Client: My target is acylphosphatase: MNRDSEMLRLHIFISGRVQGVGFRNFIRTKAEELNLTGWIKNLEDGRVEAVFAGRENKVKEISAAVQTGPSLARVDNVDSKQEEYVDEFDKFRIVF

The starting minibinder is: MRELYEQAYEYFKKLKKAFENGEYDKAFRKIKHLRINVRELFDDPELNGLAKQGVIAFAKGDLKKAEKVIDKIEKFFKKFLA

The predicted pose of the binder on its target:
């Protein structure tokens, strides 16, 4: 039975040793398992940027996974902002 | 997968423009960024090899080699996306 079906759009910036360590693939796999949509990309400044859209409880799960990262990653800081949910994505994509 | 190659090519064009403008520090940052993305996202030994060669050339300050590698990367994308 679905709860109130709260849908969230979470916009995240991740700092640390998060590029070149399989971070984006780790997150994409989790997002697909959780039926989340959105995207994730490397920024030139060394951060990772992502948007997760979907059910609130699943967005909370992926947020926890972001804090941990894959074994080779070191997550130093995560800045997140909840934004207006719009049904805008058909799947979760790694983008360039 | 073609979508990722198109995105990589759009990014590469910014790298090439920086190099043509003599902005070699900017071009170096961009080839490093390209290499990380290509290494993680593409199962393409040719493109991976070219990106690596570009980073090495810039790191050594070998601008003639860097230019040749940039030309090869451009030809790779044009052939792939033609």
């Amino acid at each position: 039975m679905n709860r109130d079906s709260e849908m969230l759009r979470l916009h995240i910036f991740i700092s640390g040793r998060v590029q070149g360590v399989g971070f984006r693939n780790f997150i994409r796999t989790k997002a697909e398992e959780l039926n989340l949509t959105g995207w994730i990309k490397n920024l030139e400044d060394g951060r990772v940027e992502a948007v997760f859209a979907g059910r609130e409880n699943k967005v909370k799960e992926i947020s926890a996974a972001v804090q941990t990262g894959p074994s080779l990653a070191r997550v130093d800081n995560v800045d997140s902002k909840q934004e207006e949910y719009v049904d805008e994505f058909d799947k979760f994509r790694i983008v360039f | 997968m073609r979508e990722l190659y198109e995105q990589a090519y759009e990014y590469f064009k910014k790298l090439k423009k920086a190099f043509e403008n003599g902005e070699y520090d900017k071009a170096f940052r961009k080839i490093k960024h390209l290499r990380i993305n290509v290494r993680e996202l593409f199962d393409d030994p040719e493109l991976n090899g070219l990106a690596k060669q570009g980073v090495i050339a810039f790191a050594k300050g070998d601008l003639k080699k860097a230019e040749k590698v940039i030309d090869k990367i451009e030809k790779f994308f044009k052939k792939f996306l033609a």

Where do they meet?

Consultant: Binder Q7, A8, Y11, L34, N37 and F42 gather around the target's terminal F96. The binder's second helix also reaches target G20, R24 and the stretch from N42 to E44. These structures are modelled, so every effect on binding is a prediction, not a measurement. Swaps always name binder residues, and each variant is built on and compared with the current lead.

Client: E40 pairs with target R24 and hydrogen-bonds to the G20 and V21 backbone, while L4 and I36 only graze the target. Would you expect L4F, I36T and E40L to loosen the hold?

Consultant: Yes, the predicted hold loosens greatly, and no reliable pose emerges. Leucine cannot make E40's polar contacts, though the other swaps may contribute.

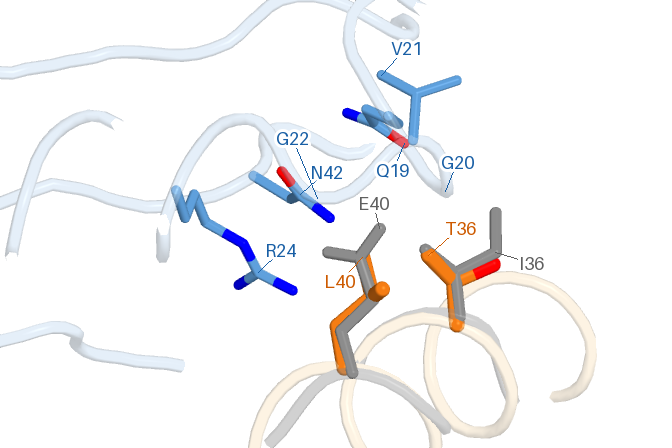
E40L and I36T overlaid on the earlier pose near target G20 and R24, with old side chains gray, new ones orange and target residues blue. These views use one predicted model apiece and draw its polar contacts as dashes; the discussion ignores those that don't recur across predictions.

Client: Q7 hydrogen-bonds to target F96's backbone, and N37 to target R24. Will the target be bound less tightly after Q7E and N37Q?

Consultant: Yes, far less tightly in the prediction, with placement uncertain. An acid near the target's terminal carboxylate may be repelled, but neither swap is isolated.

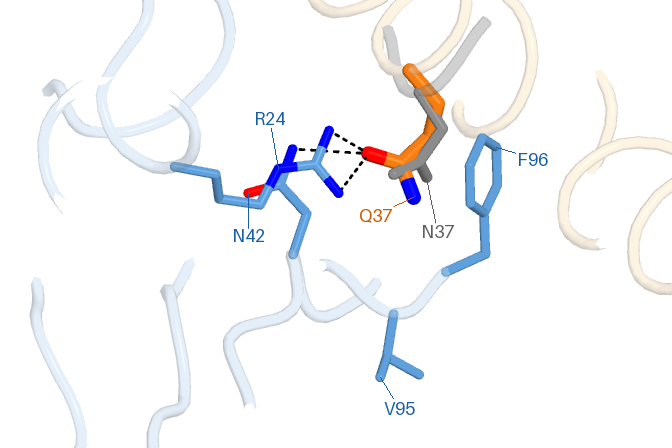
N37Q beside target R24, N42 and F96.

Client: Y11 hydrogen-bonds to target E44 and, like Q7 and N37, rests against target F96. Is binding preserved, improved, or reduced following Q7N, Y11V and N37D?

Consultant: Predicted binding is reduced. There is no dependable pose, but shorter side chains at 7 and 11 might leave target F96 less covered.

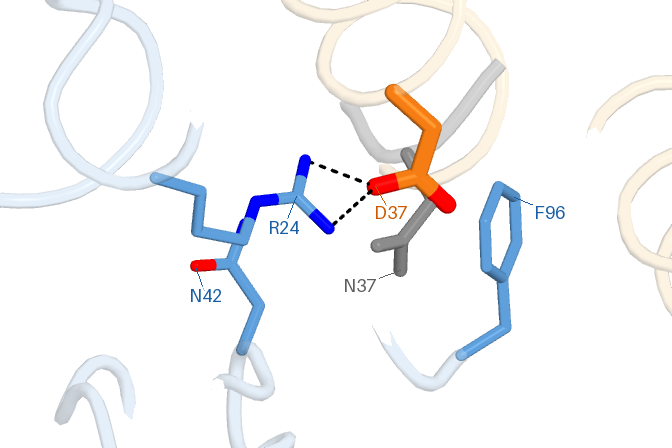
N37D beside target R24, N42 and F96.

Client: R39 brushes target G20, which E40 also touches. Briefly: R39K with E40D, and binding?

Consultant: Essentially no predicted effect, so the lead stays. D40 keeps target R24 and G20 but loses V21, K39 makes no lasting contact, and I36 settles against target Q19 and G20. A shorter acid seems adequate here.

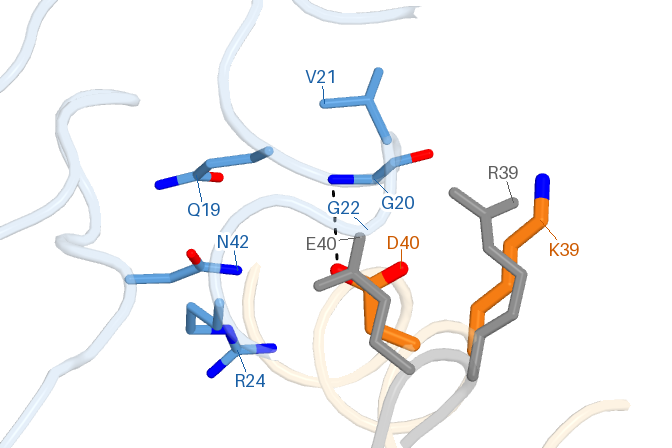
E40D and R39K near target G20, V21 and R24.

Client: F42, like Y11, lies against target F96. Would you expect Y11N and F42M to loosen the hold?

Consultant: Yes, the modelled hold loosens. M42 still meets F96, but N11 loses target E44, as does K30, and H33 leaves target N42 and L43. New contacts along the first helix apparently don't compensate. A ring at 11 may support this whole patch.

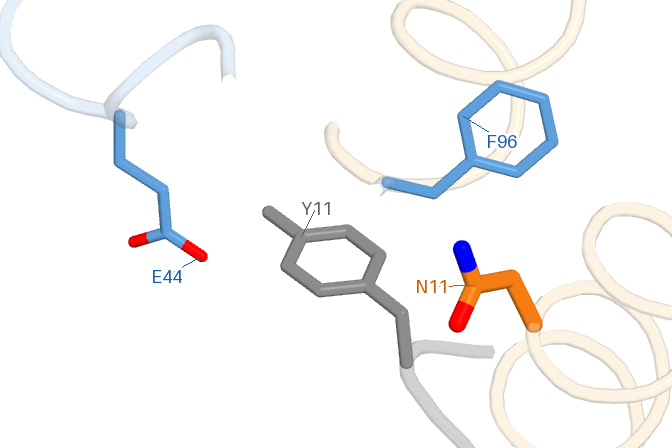
Y11N beside target E44 and F96.

Client: K30 forms a salt bridge with target E44, and H33 lies along target N42 to E44. Will the target be bound less tightly after K30W and H33N?

Consultant: Yes, less tightly by prediction, without a trustworthy pose. Losing the charge pair and the ring at 33 could each matter.

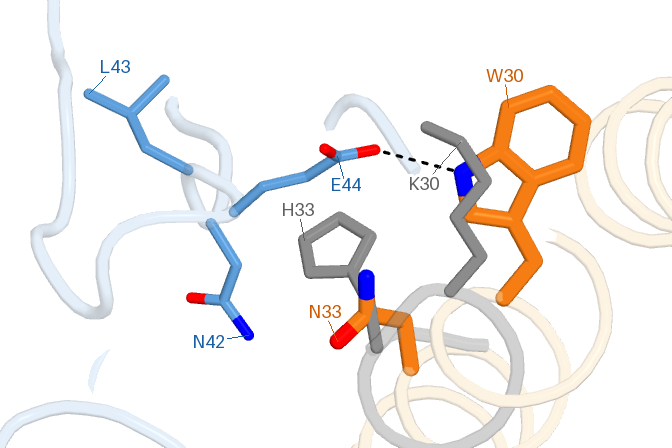
H33N and K30W near target N42, L43 and E44.

Client: Q7 and A8 touch target F96, and E40 pairs with target R24. Is binding preserved, improved, or reduced following Q7M, A8D and E40D?

Consultant: Predicted binding is greatly reduced, with no settled pose. E40D is tolerated alongside R39K, so suspicion falls on losing Q7's hydrogen bond or burying an acid against target F96.

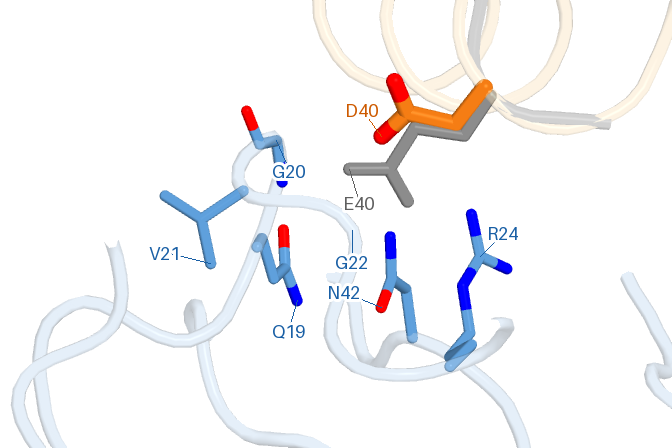
E40D overlaid on the earlier pose near target G20 and R24.

Client: At those same neighbours of target F96, briefly: Q7L with A8Q, and binding?

Consultant: They sharply impair predicted binding, and the pose is unclear. Leucine's side chain cannot hydrogen-bond, and glutamine may crowd the space alanine fits. The starting design remains the current lead.

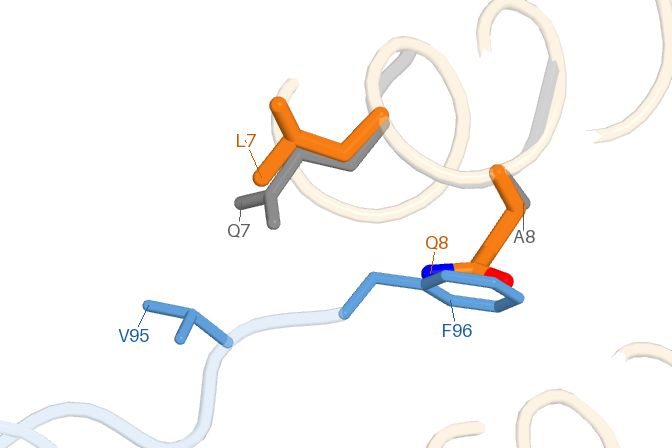
Q7L and A8Q overlaid on the earlier pose near target V95 and F96.

Client: H33 covers target N42 to E44, I36 skims the target, and N37 touches target R24 and F96. Would you expect H33F, I36N and N37Q to loosen the hold?

Consultant: No, the predicted hold tightens, and all three enter the current lead. F33 covers the same residues, Q37 adds a hydrogen bond to target N42, and N36 has no stable contact. L4 gains target V95, while E40 loses some contact with target G20 and V21. Glutamine's reach and phenylalanine's larger nonpolar face may help, but the credit can't be divided.

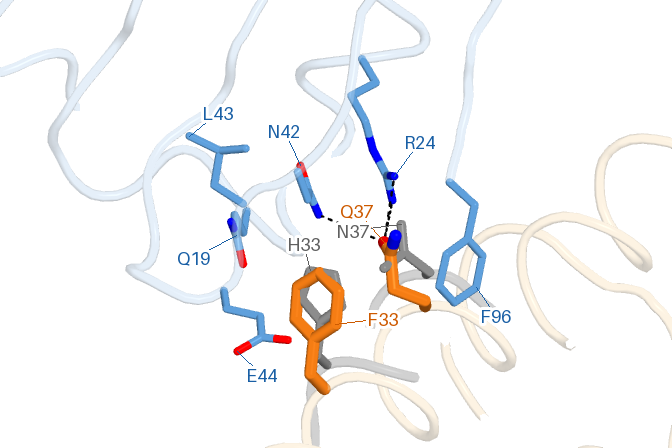
H33F and N37Q near target R24, N42, E44 and F96.

Client: In that lead, K30 pairs with target E44 and F33 covers target N42 to E44. Will the target be bound less tightly after K30I and F33W?

Consultant: Yes, far less tightly as modelled. I30 loses the salt bridge, W33 loses target L43, and Y11 leaves target E44. Disruption around E44 is a plausible cause.

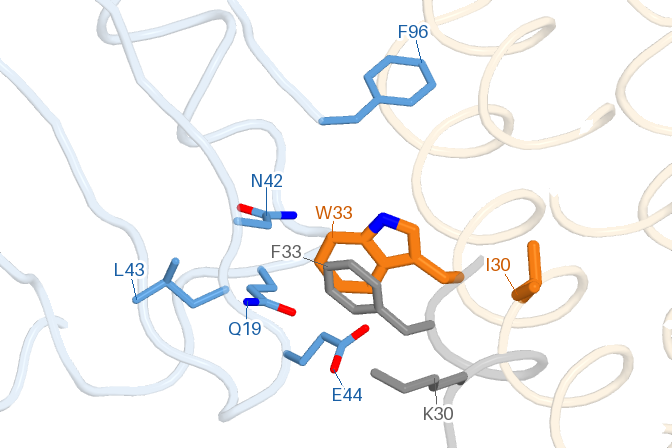
F33W and K30I near target N42, L43 and E44.

Client: Beside F33's patch, Q37 links target R24 and N42. Is binding preserved, improved, or reduced following F33K and Q37T?

Consultant: Greatly reduced, by prediction, with no reliable placement. Lysine lacks the flat face, and threonine is probably too short to make that link.

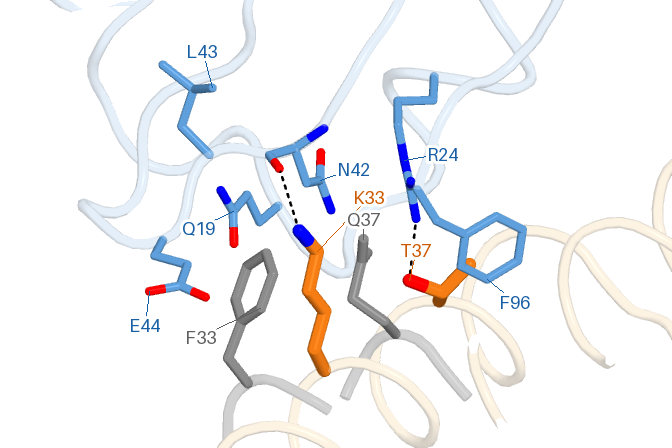
F33K and Q37T near target R24, N42 and E44.

Client: Y11 and L34 touch target F96, and L41 leans on target R24. Briefly: Y11R, L34I and L41V, and binding?

Consultant: They severely impair computed binding, leaving the pose unresolved. Added charge and altered branching may spoil the nonpolar fit.

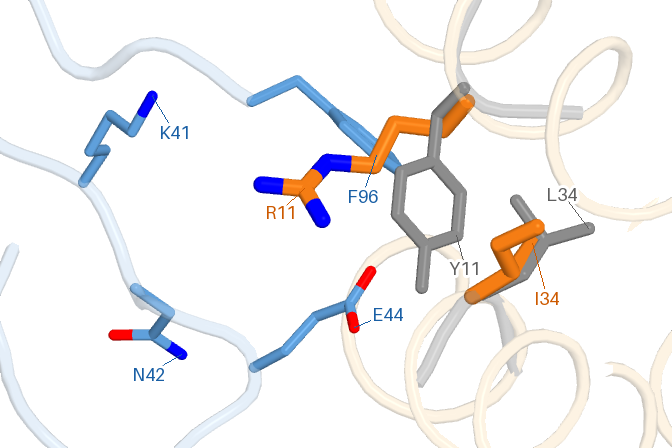
Y11R and L34I overlaid on the earlier pose near target E44 and F96.

Client: Besides flanking target F96 with L34, Y11 hydrogen-bonds to target E44. Would you expect Y11F and L34F to loosen the hold?

Consultant: No, the predicted hold tightens, and both join the current lead. Both rings meet target F96, and F11 still touches target E44 without the hydrogen bond. Q7 packs less against F96, but a more aromatic pocket may suit that target ring better.

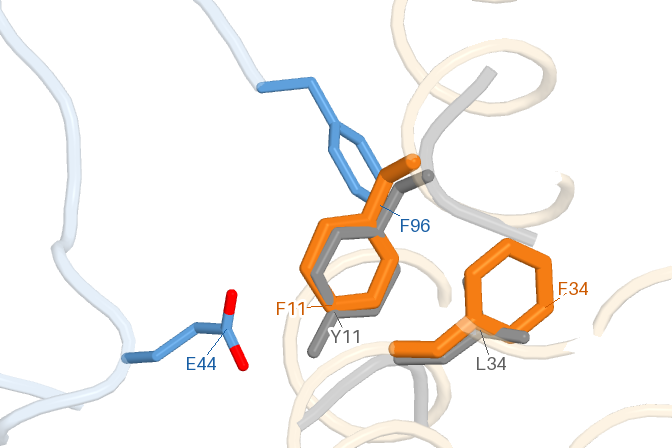
Y11F and L34F beside target E44 and F96.

Client: F33 still covers target N42 to E44, and Q37 bonds to target R24 and N42. Will the target be bound less tightly after F33W and Q37K?

Consultant: Yes, much weaker binding is expected. W33 keeps its partners, but K37 loses the hydrogen bonds and puts positive charge near target R24, which probably repels it.

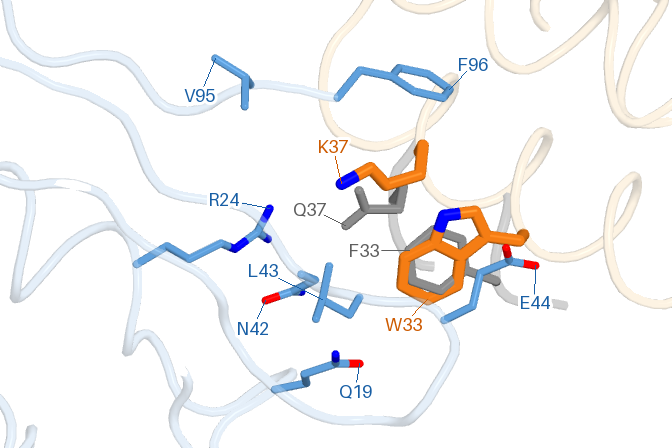
F33W and Q37K near target R24, N42 and F96.

Client: E3 pairs with target R93, while Q37 and E40 engage target R24. Is binding preserved, improved, or reduced following E3D, Q37F and E40H?

Consultant: Predicted binding is greatly reduced, with no convincing pose. Stripping R24 of its amide and acid partners could explain it.

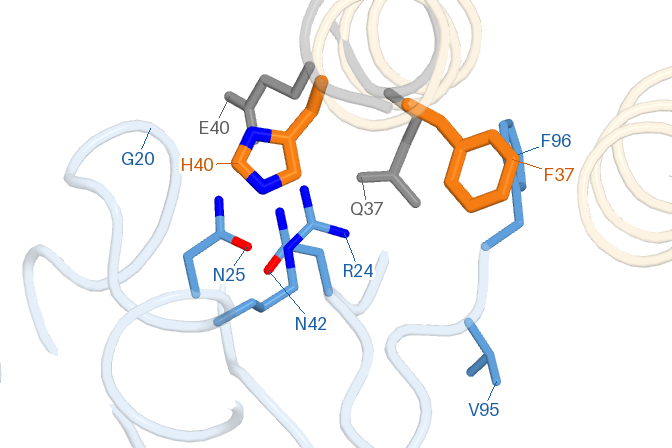
Q37F and E40H overlaid on the earlier pose near target R24 and N42.

Client: D44, in a binder loop, and F76, in the fourth helix, have no regular target contact. Briefly: D44N with F76W, and binding?

Consultant: They improve predicted binding and join the current lead. Neither new residue engages the target, so the contacts don't explain the gain.

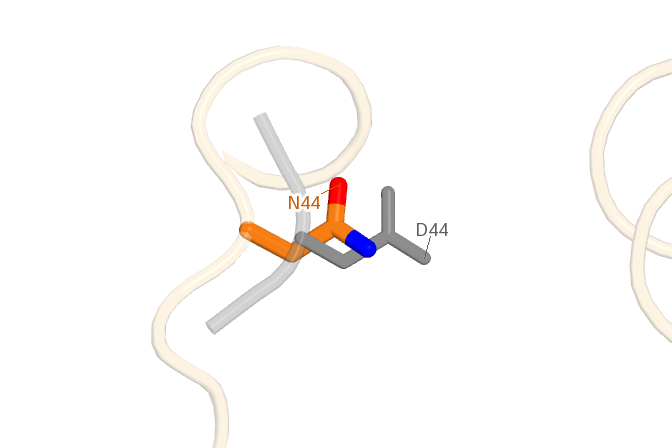
D44N, with no target residue close enough to show.

Client: L4 touches target V95 and F96, F42 touches target F96, and Q37 bonds to target R24 and N42. Would you expect L4E, Q37N and F42P to loosen the hold?

Consultant: Yes, the modelled hold loosens greatly. N37 keeps those bonds and E4 pairs with target R28, but E4, L41 and P42 no longer cover target F96. New salt bridges seemingly cannot replace that packing.

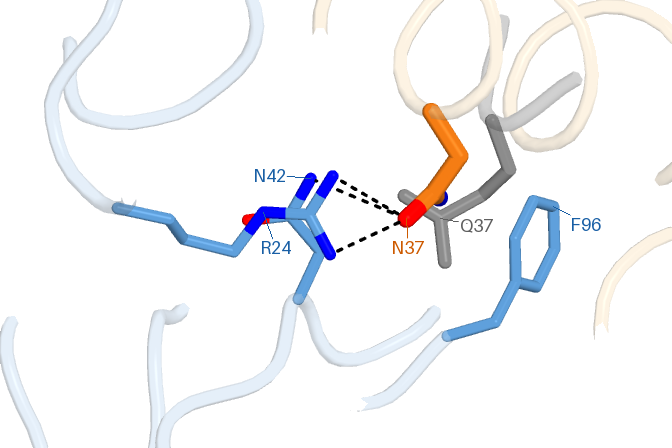
Q37N beside target R24, N42 and F96.

Client: Which design is best overall?

Consultant: The one carrying Y11F, H33F, L34F, I36N, N37Q, D44N and F76W, predicted to bind far better than the start: MRELYEQAYEFFKKLKKAFENGEYDKAFRKIKFFRNQVRELFDNPELNGLAKQGVIAFAKGDLKKAEKVIDKIEKWFKKFLA

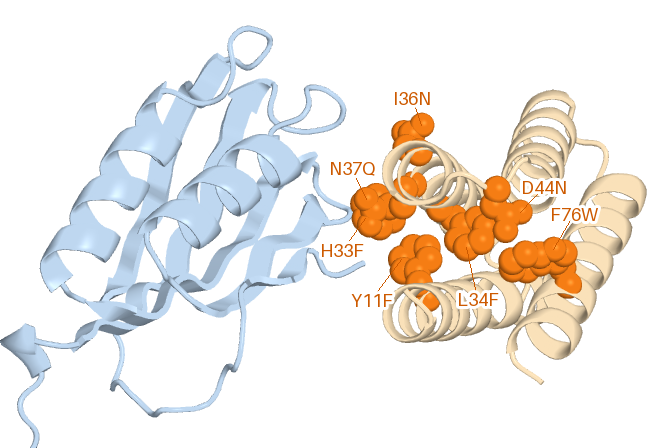
The final complex, with the target pale blue, the binder pale orange and side chains changed from the start as orange spheres.

Client: What does this target want from a binder?

Consultant: The predictions favor enclosing target F96 with phenylalanines at 11, 34 and 42, leucines at 4 and 41, a small alanine at 8, and Q7 bonding to its backbone. They favor glutamine at 37 linking target R24 and N42, an acid at 40 for target R24, phenylalanine at 33 along target N42 to E44, and lysine at 30 for target E44.

They disfavor charge or lost packing in the pocket around target F96, positive charge beside target R24, and tryptophan at 33. Because every variant combines swaps, these preferences remain inferences.